Fitting a nanobody to the helical face of a phage terminase subunit

A lone methionine sits among acidic neighbours on one helical face of the terminase small subunit from an unclassified Caudoviricetes phage. That face is our target, and the binder is a nanobody. All the structures and binding effects here come from computation, and none has been measured.

The target sequence: MSIPNLAIRRIRANVTACYLQTQERFEDVINSDQSLKVKRSRLRTLYVQMLTTLSITINVPSLEDLHDMACDLADEIDKELTRVTDELLEEGK

The starting nanobody: QVQLQESGGGLVQPGGSLRLSCAASGSDISDYRMGWYRQPPGKQREWVATISRRGTTIYADSVKGRFAISRDNAKNTVYLQMNDLKPEDTAVYYCNAGPASPRSWGQGTQVTVSS

Co-folded model of the target and the binder:
Amino acid sequence: MSIPNLAIRRIRANVTACYLQTQERFEDVINSDQSLKVKRSRLRTLYVQMLTTLSITINVPSLEDLHDMACDLADEIDKELTRVTDELLEEGK
Amino acid sequence: QVQLQESGGGLVQPGGSLRLSCAASGSDISDYRMGWYRQPPGKQREWVATISRRGTTIYADSVKGRFAISRDNAKNTVYLQMNDLKPEDTAVYYCNAGPASPRSWGQGTQVTVSS
């Protein structure tokens, strides 16, 4: 690993901010009365944000805690995205 | 599906401590990311702390270093230890289980910090 300690601290701060923003927006989507199509679109965006976070943190021992947090949130978003997508398919019948 | 019951709130002086509990039933919390939120008087609900399925924690800046979230999966319970309490911590505190569809909130427990 050639990343200096200062760079790791900055990465931690950026990942933490991204996680918190994604968590807040996910809560907003779930609580909104927006259409399922709008919710699906918003959930896809949030999922991609978490996949980016996973790619930044994977296999970096000093970031394993943030990787764990991101995995949990990504899994939750994926489950909700699946549920909304399935519901949209049922409506099309 | 998950039923949550918060407890442990009360009236406390500034600088004091409280420990909140969130007893879950209907599902095993070991499968869920768990969190605490609070709603101060006249304000929107705001996030306080999150604990992952594996026990990793993250906190809002306003409570970092003073609050500690923990989980006891064997007792199906989540805790929030609140130290060095300040008047701005006055709020109804709620716990939450993810995934959140439909959202699973408890009824909340009132914390009042006042001299």
């Amino acid at each position: 690993m050639s990343i200096p300690n200062l760079a790791i601290r900055r990465i931690r701060a950026n990942v933490t901010a991204c996680y918190l923003q994604t968590q807040e927006r996910f809560e907003d989507v779930i609580n909104s009365d927006q259409s399922l199509k709008v919710k699906r679109s918003r959930l896809r965006t949030l999922y991609v944000q978490m996949l980016t976070t996973l790619s930044i943190t994977i296999n970096v021992p000093s970031l394993e805690d943030l990787h764990d947090m991101a995995c949990d949130l990504a899994d939750e978003i994926d489950k909700e995205l699946t549920r909304v997508t399935d519901e949209l398919l049922e409506e099309g019948k | 599906q998950v039923q949550l019951q918060e407890s442990g709130g009360g009236l406390v002086q500034p600088g004091g401590s409280l420990r909140l509990s969130c007893a879950a039933s209907g599902s095993d919390i070991s499968d869920y990311r768990m969190g605490w939120y609070r709603q101060p008087p006249g304000k929107q609900r705001e996030w306080v702390a999150t604990i992952s399925r594996r026990g990793t924690t993250i906190y809002a800046d306003s409570v970092k270093g003073r609050f500690a979230i923990s989980r006891d999966n064997a007792k199906n319970t989540v805790y929030l230890q609140m130290n060095d309490l300040k008047p701005e911590d006055t709020a109804v505190y709620y716990c939450n289980a993810g995934p959140a569809s439909p959202r699973s909130w408890g009824q909340g427990t009132q914390v009042t910090v006042s001299s």

Numbering runs sequentially along each chain, with no antibody scheme. The methionine is the target's Met69, near Tyr19, Leu20 and Gln23 and a run of acids: Asp65, Asp68, Asp72, Asp75 and Glu76. The nanobody meets this surface largely through CDR2, with help from its other loops and framework Trp47. Each step makes one or two swaps in the template, the best design so far, and is judged against it.

1. Would leucine in place of Ile58, with asparagine in place of Arg103, be a step backward for this binder? No, the prediction is a step forward. In CDR2, Leu58 keeps isoleucine's contacts with the target's Tyr19, Leu20 and Met69 and also reaches Thr16. In CDR3, Arg103 only grazes the target, and Asn103 makes no lasting contact. A closer fit to the greasy patch is a plausible reason, though the swaps are not separated. Both enter the template.

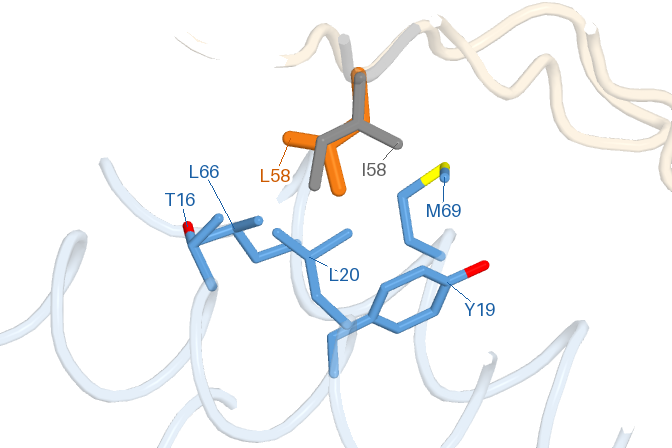
Leucine in place of Ile58 near Thr16, Tyr19, Leu20 and Met69, with the old side chain gray, the new one orange and the target's residues blue. Throughout, dashed lines are the polar contacts of just the one model drawn; the text counts only contacts that most of the models share.

2. Is predicted binding preserved, improved or reduced with asparagine in place of Arg53 and threonine in place of Asn103? Reduced. Arg53, in CDR2, forms salt bridges with the target's Asp72 and Asp75, while the short, neutral asparagine holds nothing steadily. Thr103 gains a hydrogen bond to the target's Asn31, but the pair still falls short, and the template stands.

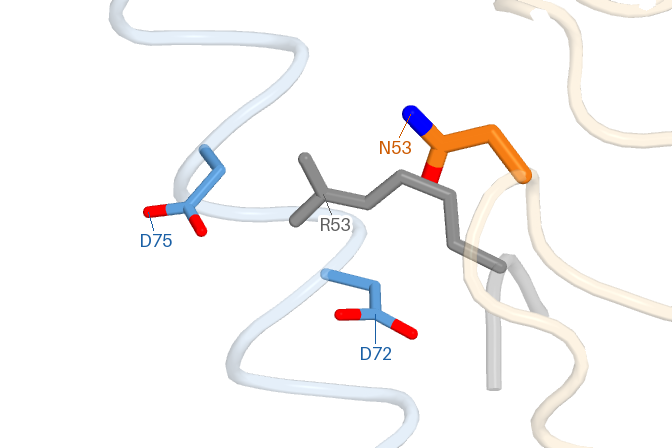
Asparagine in place of Arg53, with the target's Asp72 and Asp75.

3. How should phenylalanine in place of Thr50 be classed for predicted affinity: enhancing, neutral or detrimental? Detrimental. This CDR2 threonine touches the target's Met69 and hydrogen-bonds to Gln23. The ring adds contact with Tyr19 and Leu20 but cannot make that bond, and the binder's Arg33 loses its salt bridge to Glu76. Extra greasy surface apparently does not repay the polar losses.

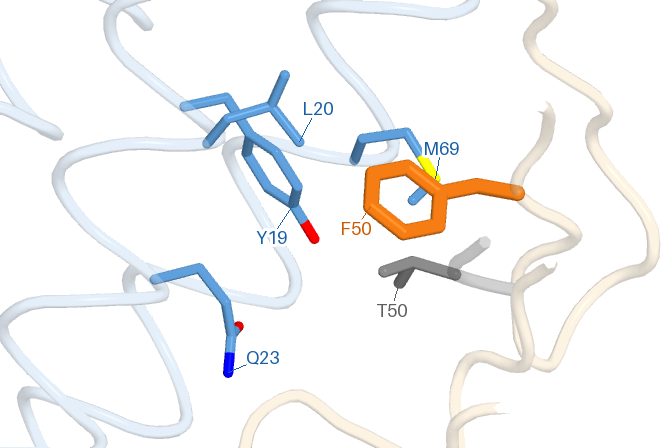
Phenylalanine in place of Thr50, with the target's Tyr19, Leu20, Gln23 and Met69.

4. Would serine in place of Arg53 set the binder back? Yes, predicted binding worsens. Serine gives up arginine's hold on the target's Asp72 and Asp75. Nearby bonds rearrange too: the binder's Ser52 switches from Asp68 to Asp72, and Thr50 lets go of Gln23. Made alone, this swap suggests that a long, positive side chain matters here.

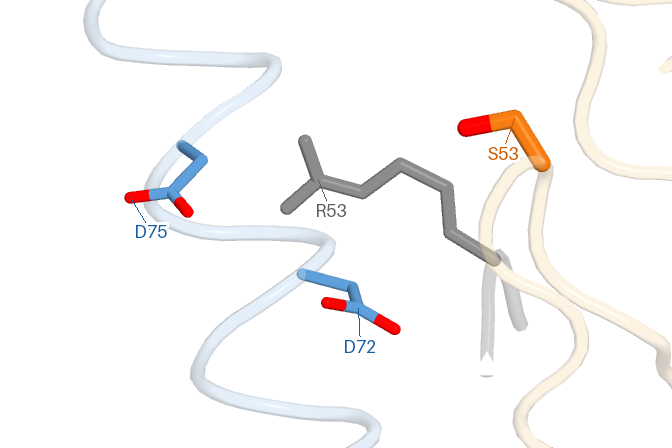
Serine in place of Arg53, with the target's Asp72 and Asp75.

5. Does modelled binding hold, rise or fall with tryptophan in place of Ser52 and histidine in place of Pro99? It falls sharply, and no reliable bound arrangement emerges. In the template, Ser52 of CDR2 hydrogen-bonds to the target's Asp68, and Pro99 of CDR3 rests against Phe26 and Ile30. Both replacements are bulkier, so crowding is possible, but neither can be singled out.

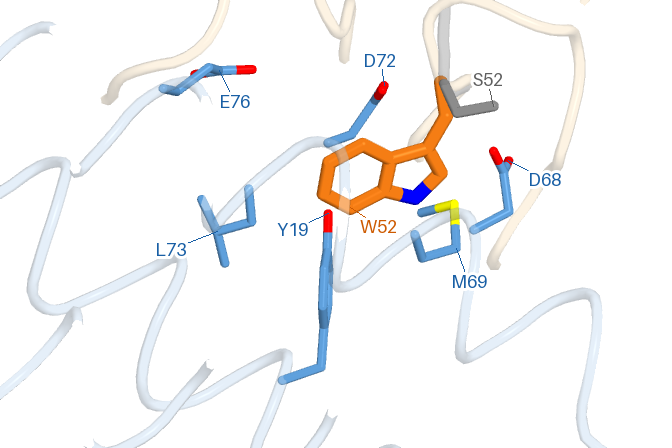
Tryptophan in place of Ser52, laid onto the template's pose near the target's Tyr19, Asp68, Met69, Asp72 and Glu76.

6. Are valine in place of Arg33 and valine in place of Pro102 together enhancing, neutral or detrimental? Strongly detrimental, by prediction. Arg33, in CDR1, hydrogen-bonds to the target's Gln23 and pairs with Glu76, neither of which a valine side chain can do. Pro102, in CDR3, lies against Ile30 and Asn31. The variant cannot be placed with confidence, so its contacts are unknown.

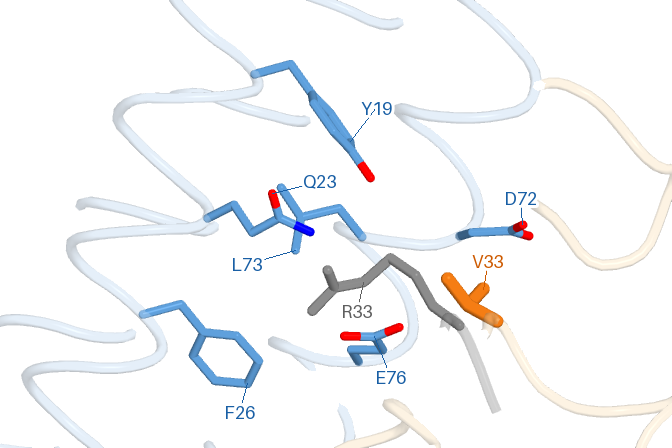
Valine in place of Arg33, near the target's Tyr19, Gln23, Asp72 and Glu76.

7. Would methionine in place of Pro102 be a step backward? No, in the model it is more like standing still. Methionine keeps the target's Ile30 and trades Asn31 for Phe26 and Glu27, while the binder's Leu58 slips off Thr16. The position seems to tolerate a flexible, greasy side chain without profiting from it. The template keeps proline.

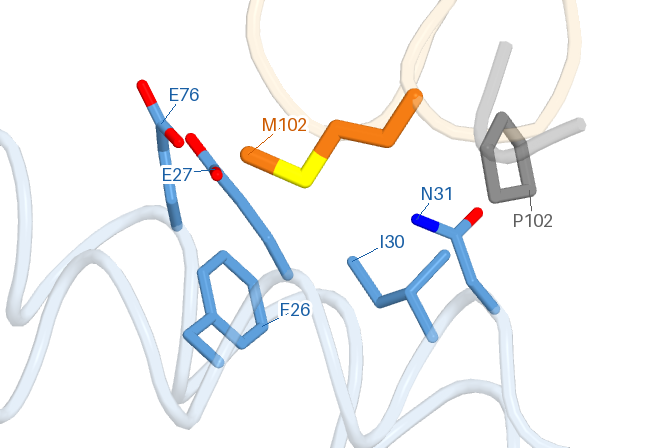
Methionine in place of Pro102, with the target's Phe26, Glu27, Ile30 and Asn31.

8. Is binding predicted to be preserved, improved or reduced by phenylalanine in place of Arg33 and histidine in place of Asn96? Greatly reduced. The ring touches the target's Tyr19, Met69, Asp72, Leu73 and Glu76, and His96 gives CDR3 a new hydrogen bond to Glu27. Yet arginine's bonds to Gln23 and Glu76 vanish, as do the hydrogen bonds from the binder's Thr50 and Ser52. Broad contact looks like a poor substitute for matched polar groups, though either swap could contribute.

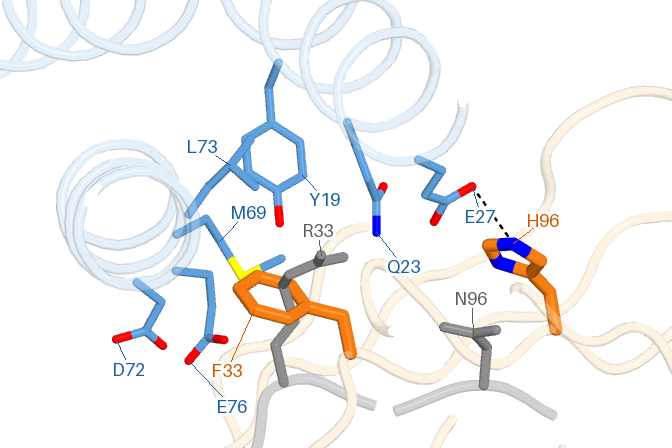
Phenylalanine in place of Arg33 and histidine in place of Asn96, near the target's Tyr19, Gln23, Glu27, Met69 and Glu76.

9. How do histidine in place of Leu58 and serine in place of Gly98 rate for expected affinity? Highly detrimental, with no dependable model of the complex. Histidine brings a polar ring to the target's greasy patch around Leu20 and Met69. Serine adds a side chain in CDR3 where glycine just brushes the target's Glu76. Either could be the trouble.

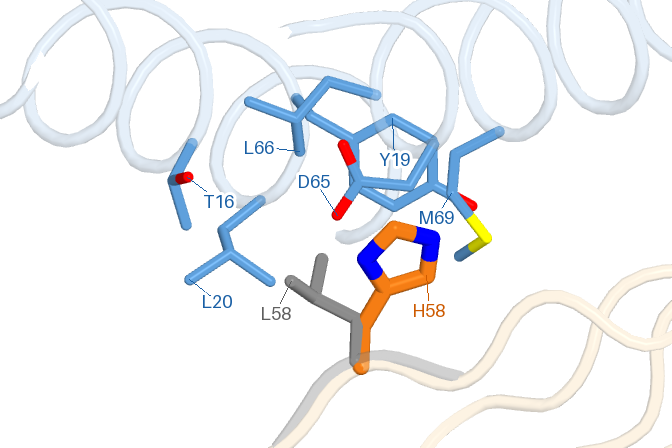
Histidine in place of Leu58, laid onto the template's pose near the target's Thr16, Tyr19, Leu20 and Met69.

10. Would tyrosine in place of Arg33, with arginine in place of Ser52, cost the binder ground? Yes, predicted binding worsens a great deal. Arg52 forms salt bridges with the target's Asp72 and Glu76, while Tyr33 merely leans on Gln23. The nanobody shifts, and its Thr50 and Arg53 lose hydrogen bonds to Gln23 and Asp72. Where a positive charge sits seems to matter as much as having one.

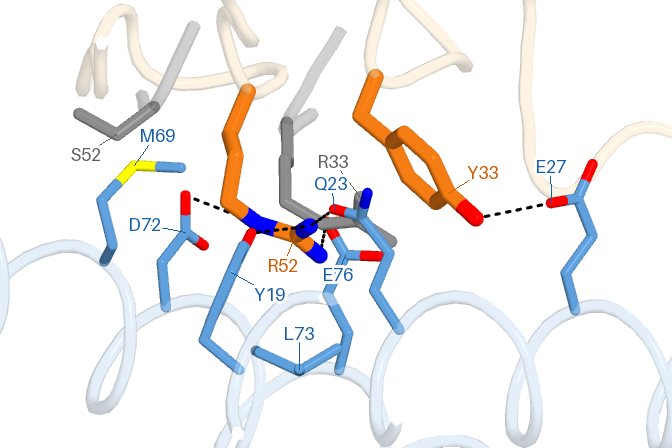
Arginine in place of Ser52 and tyrosine in place of Arg33, near the target's Tyr19, Gln23, Asp72 and Glu76.

11. Is modelled binding kept, improved or reduced with glutamine in place of Arg33? Much reduced. Glutamine hydrogen-bonds to the target's Tyr19 and makes a backbone hydrogen bond with Glu76, but the salt bridge is gone, along with the bonds from binder positions 33 and 50 to Gln23. This lone swap implies that polarity is not enough, and that arginine's charge and reach count.

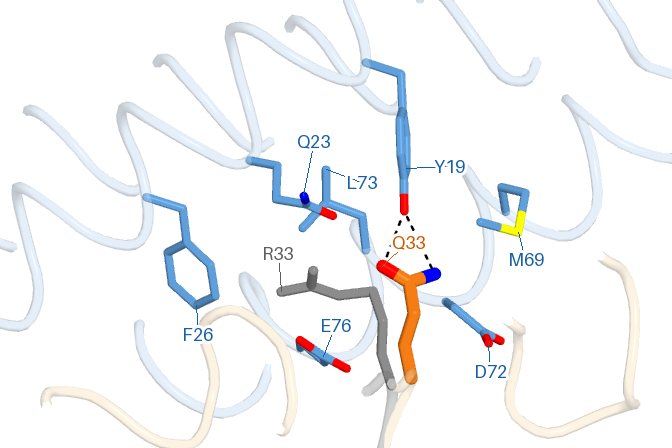
Glutamine in place of Arg33, near the target's Tyr19, Gln23 and Glu76.

12. Is valine in place of Gly98 enhancing, neutral or detrimental in the model? Severely detrimental. Glycine hardly meets the target, whereas valine presses against its Gln23 and Glu27. Meanwhile the binder's Thr50 loses its bond to Gln23, and framework Tyr37 leaves Glu27. The branched side chain may wedge into space that the interface needs clear.

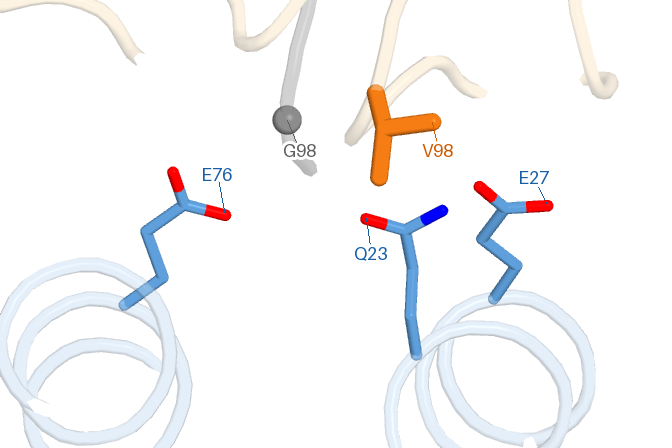
Valine in place of Gly98, with the target's Gln23, Glu27 and Glu76.

13. Would lysine in place of Arg53 and glycine in place of Leu58 be a step backward? Yes, predicted binding drops steeply. Lysine keeps the charge but not the salt bridges to the target's Asp72 and Asp75, and it sits near the similarly charged Lys79. Glycine all but abandons the greasy patch, just skimming Met69. With both contacts stripped at once, lysine's share of the loss is unclear.

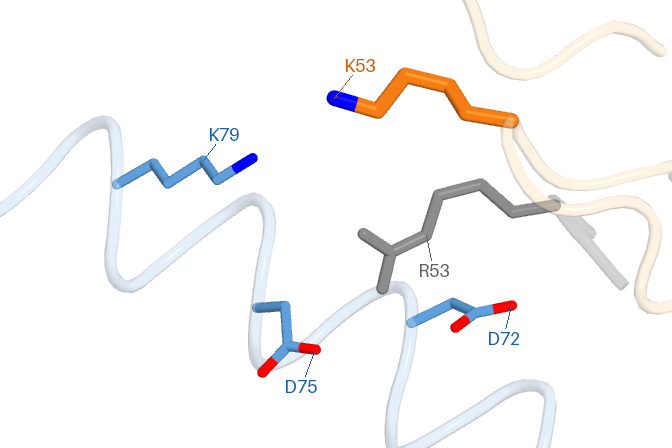
Lysine in place of Arg53, with the target's Asp72, Asp75 and Lys79.

14. Is predicted binding preserved, improved or reduced following alanine in place of Pro99 and arginine in place of Ser101? Improved. Ala99 gives up the target's Ile30, keeps Phe26 and gains a backbone hydrogen bond to Glu76, plausibly because alanine has the amide hydrogen that proline lacks. Ser101 has no stable partner, but Arg101 lies along Ile30 and pairs with Glu80, despite the target's Arg83 nearby. Either CDR3 swap may be responsible, and both join the template.

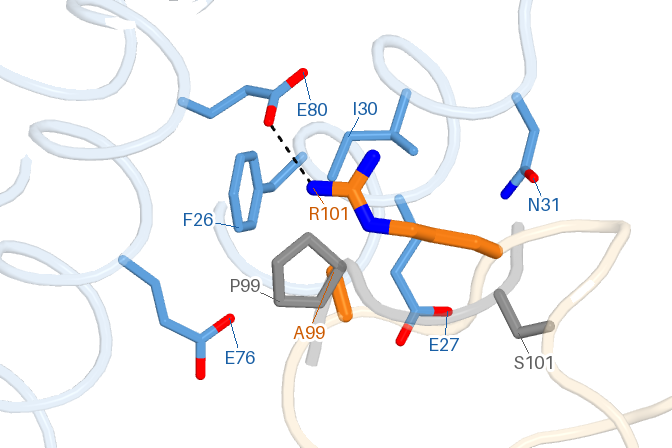
Alanine in place of Pro99 and arginine in place of Ser101, near the target's Phe26, Ile30, Glu76 and Glu80.

15. Where does serine in place of Thr56 fall for computed affinity: enhancing, neutral or detrimental? Enhancing. Both residues touch the target's Asp65, Asp68 and Met69 and hydrogen-bond to Asp68, so their own contacts do not explain the gain. Shedding a methyl group may let CDR2 settle closer, since the binder's Ser52 now meets Met69 and Leu58 regains Thr16. Ser56 goes into the template.

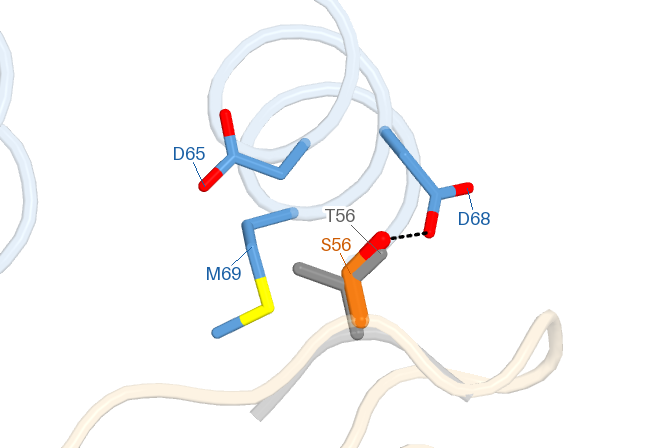
Serine in place of Thr56, with the target's Asp65, Asp68 and Met69.

16. Would tryptophan in place of Arg53 move the binder backward? Yes, a long way back in predicted binding. Tryptophan still rests on the target's Asp72 and hydrogen-bonds to it, and it removes a like charge near Lys79. But it forms no salt bridge with Asp72 or Asp75. Together with the earlier swaps here, this points to ion pairing as arginine's main contribution.

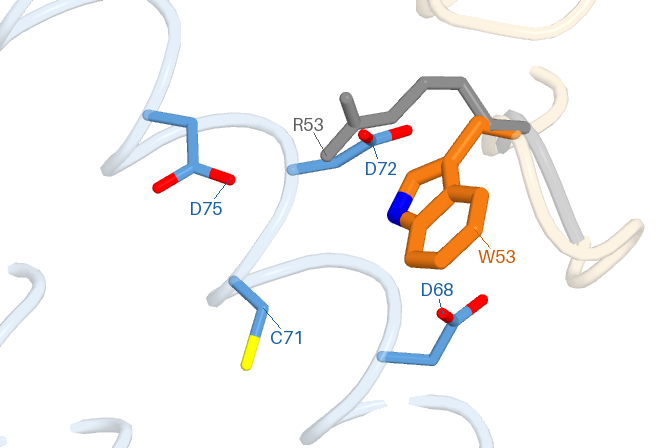
Tryptophan in place of Arg53, with the target's Asp68, Cys71, Asp72 and Asp75.

17. Is expected binding preserved, improved or reduced with isoleucine in place of Thr57? Preserved. Either side chain at this CDR2 position makes only glancing contact with the target's Met69. The binder's Leu58 trades Leu20 for Leu66, and Arg101 leaves Ile30, with little net effect. Threonine stays.

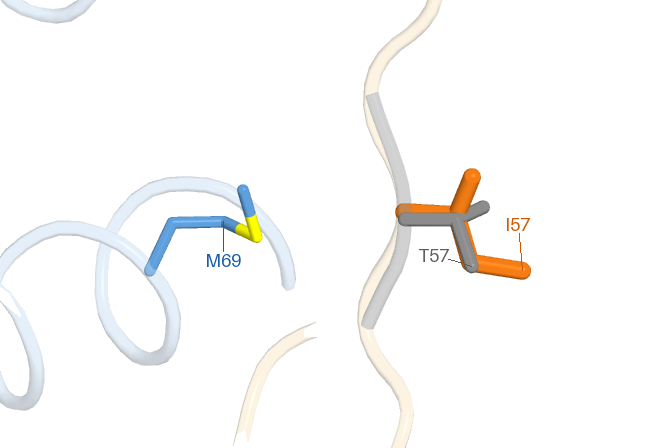
Isoleucine in place of Thr57, with the target's Met69.

18. Is histidine in place of Asn103 predicted to be enhancing, neutral or detrimental? Neutral. Asparagine only brushes the target's Glu27 and Asn31, and histidine finds no regular partner. At this fringe of the interface there is probably little to lose, and the template is unchanged.

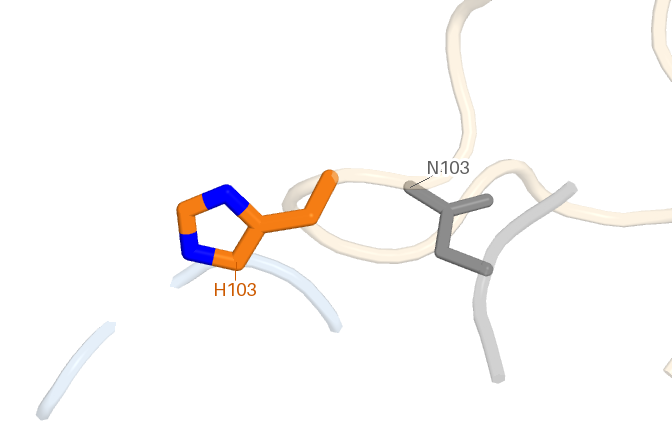
Histidine in place of Asn103, with the old binder laid onto the new pose and no target residue close enough to draw.

19. Would tyrosine in place of Ser52 and asparagine in place of Ser56 be a step backward? Yes, predicted binding worsens badly, and no trustworthy complex results. Both serines hydrogen-bond to the target's Asp68 and sit against Met69. Larger side chains may not fit there, though the pair cannot be teased apart.

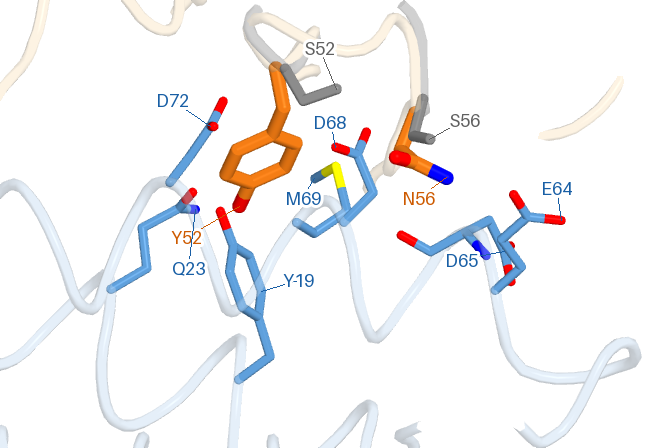
Tyrosine in place of Ser52 and asparagine in place of Ser56, laid onto the template's pose near the target's Asp65, Asp68, Met69 and Asp72.

The best design is the template from step 15, carrying Ser56, Leu58, Ala99, Arg101 and Asn103. It is predicted to bind far better than the start, with a confidently modelled interface.

Its sequence: QVQLQESGGGLVQPGGSLRLSCAASGSDISDYRMGWYRQPPGKQREWVATISRRGSTLYADSVKGRFAISRDNAKNTVYLQMNDLKPEDTAVYYCNAGAARPNSWGQGTQVTVSS

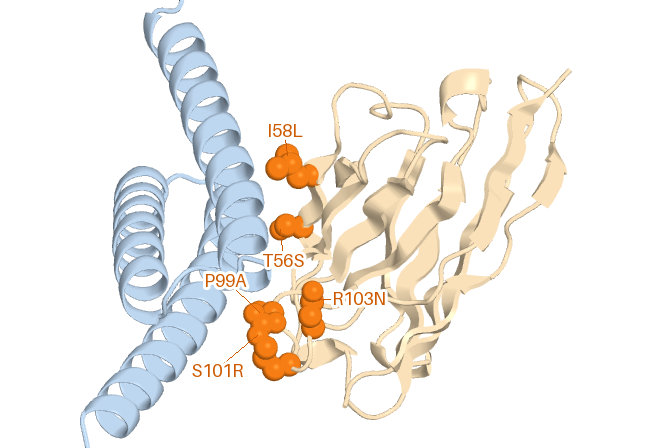
The whole final complex, with the target pale blue, the binder pale orange and the side chains that differ from the start as orange spheres.

So what does this target want? The predictions favor arginine at binder positions 33 and 53, the first reaching the target's Gln23 and Glu76, the second Asp72 and Asp75. Every variant that replaces either fares worse. They also favor small hydroxyl side chains in CDR2: Thr50 for Gln23, and Ser52 and Ser56 for Asp68, all close against Met69. Leu58 supplies greasy contact with Thr16, Tyr19, Leu20 and Met69, while Trp47 covers Leu20. In CDR3, Ala99 and Arg101 together extend the interface across Phe26, Ile30 and Glu80. Binder positions 57, 102 and 103 look more forgiving.

The predictions argue against bulk at binder positions 50 and 98. They also discourage large residues at 52 and histidine or glycine at 58, although those appear only in paired swaps. Above all, they disfavor trading the established salt bridges and hydrogen bonds for a ring that simply touches more of the target.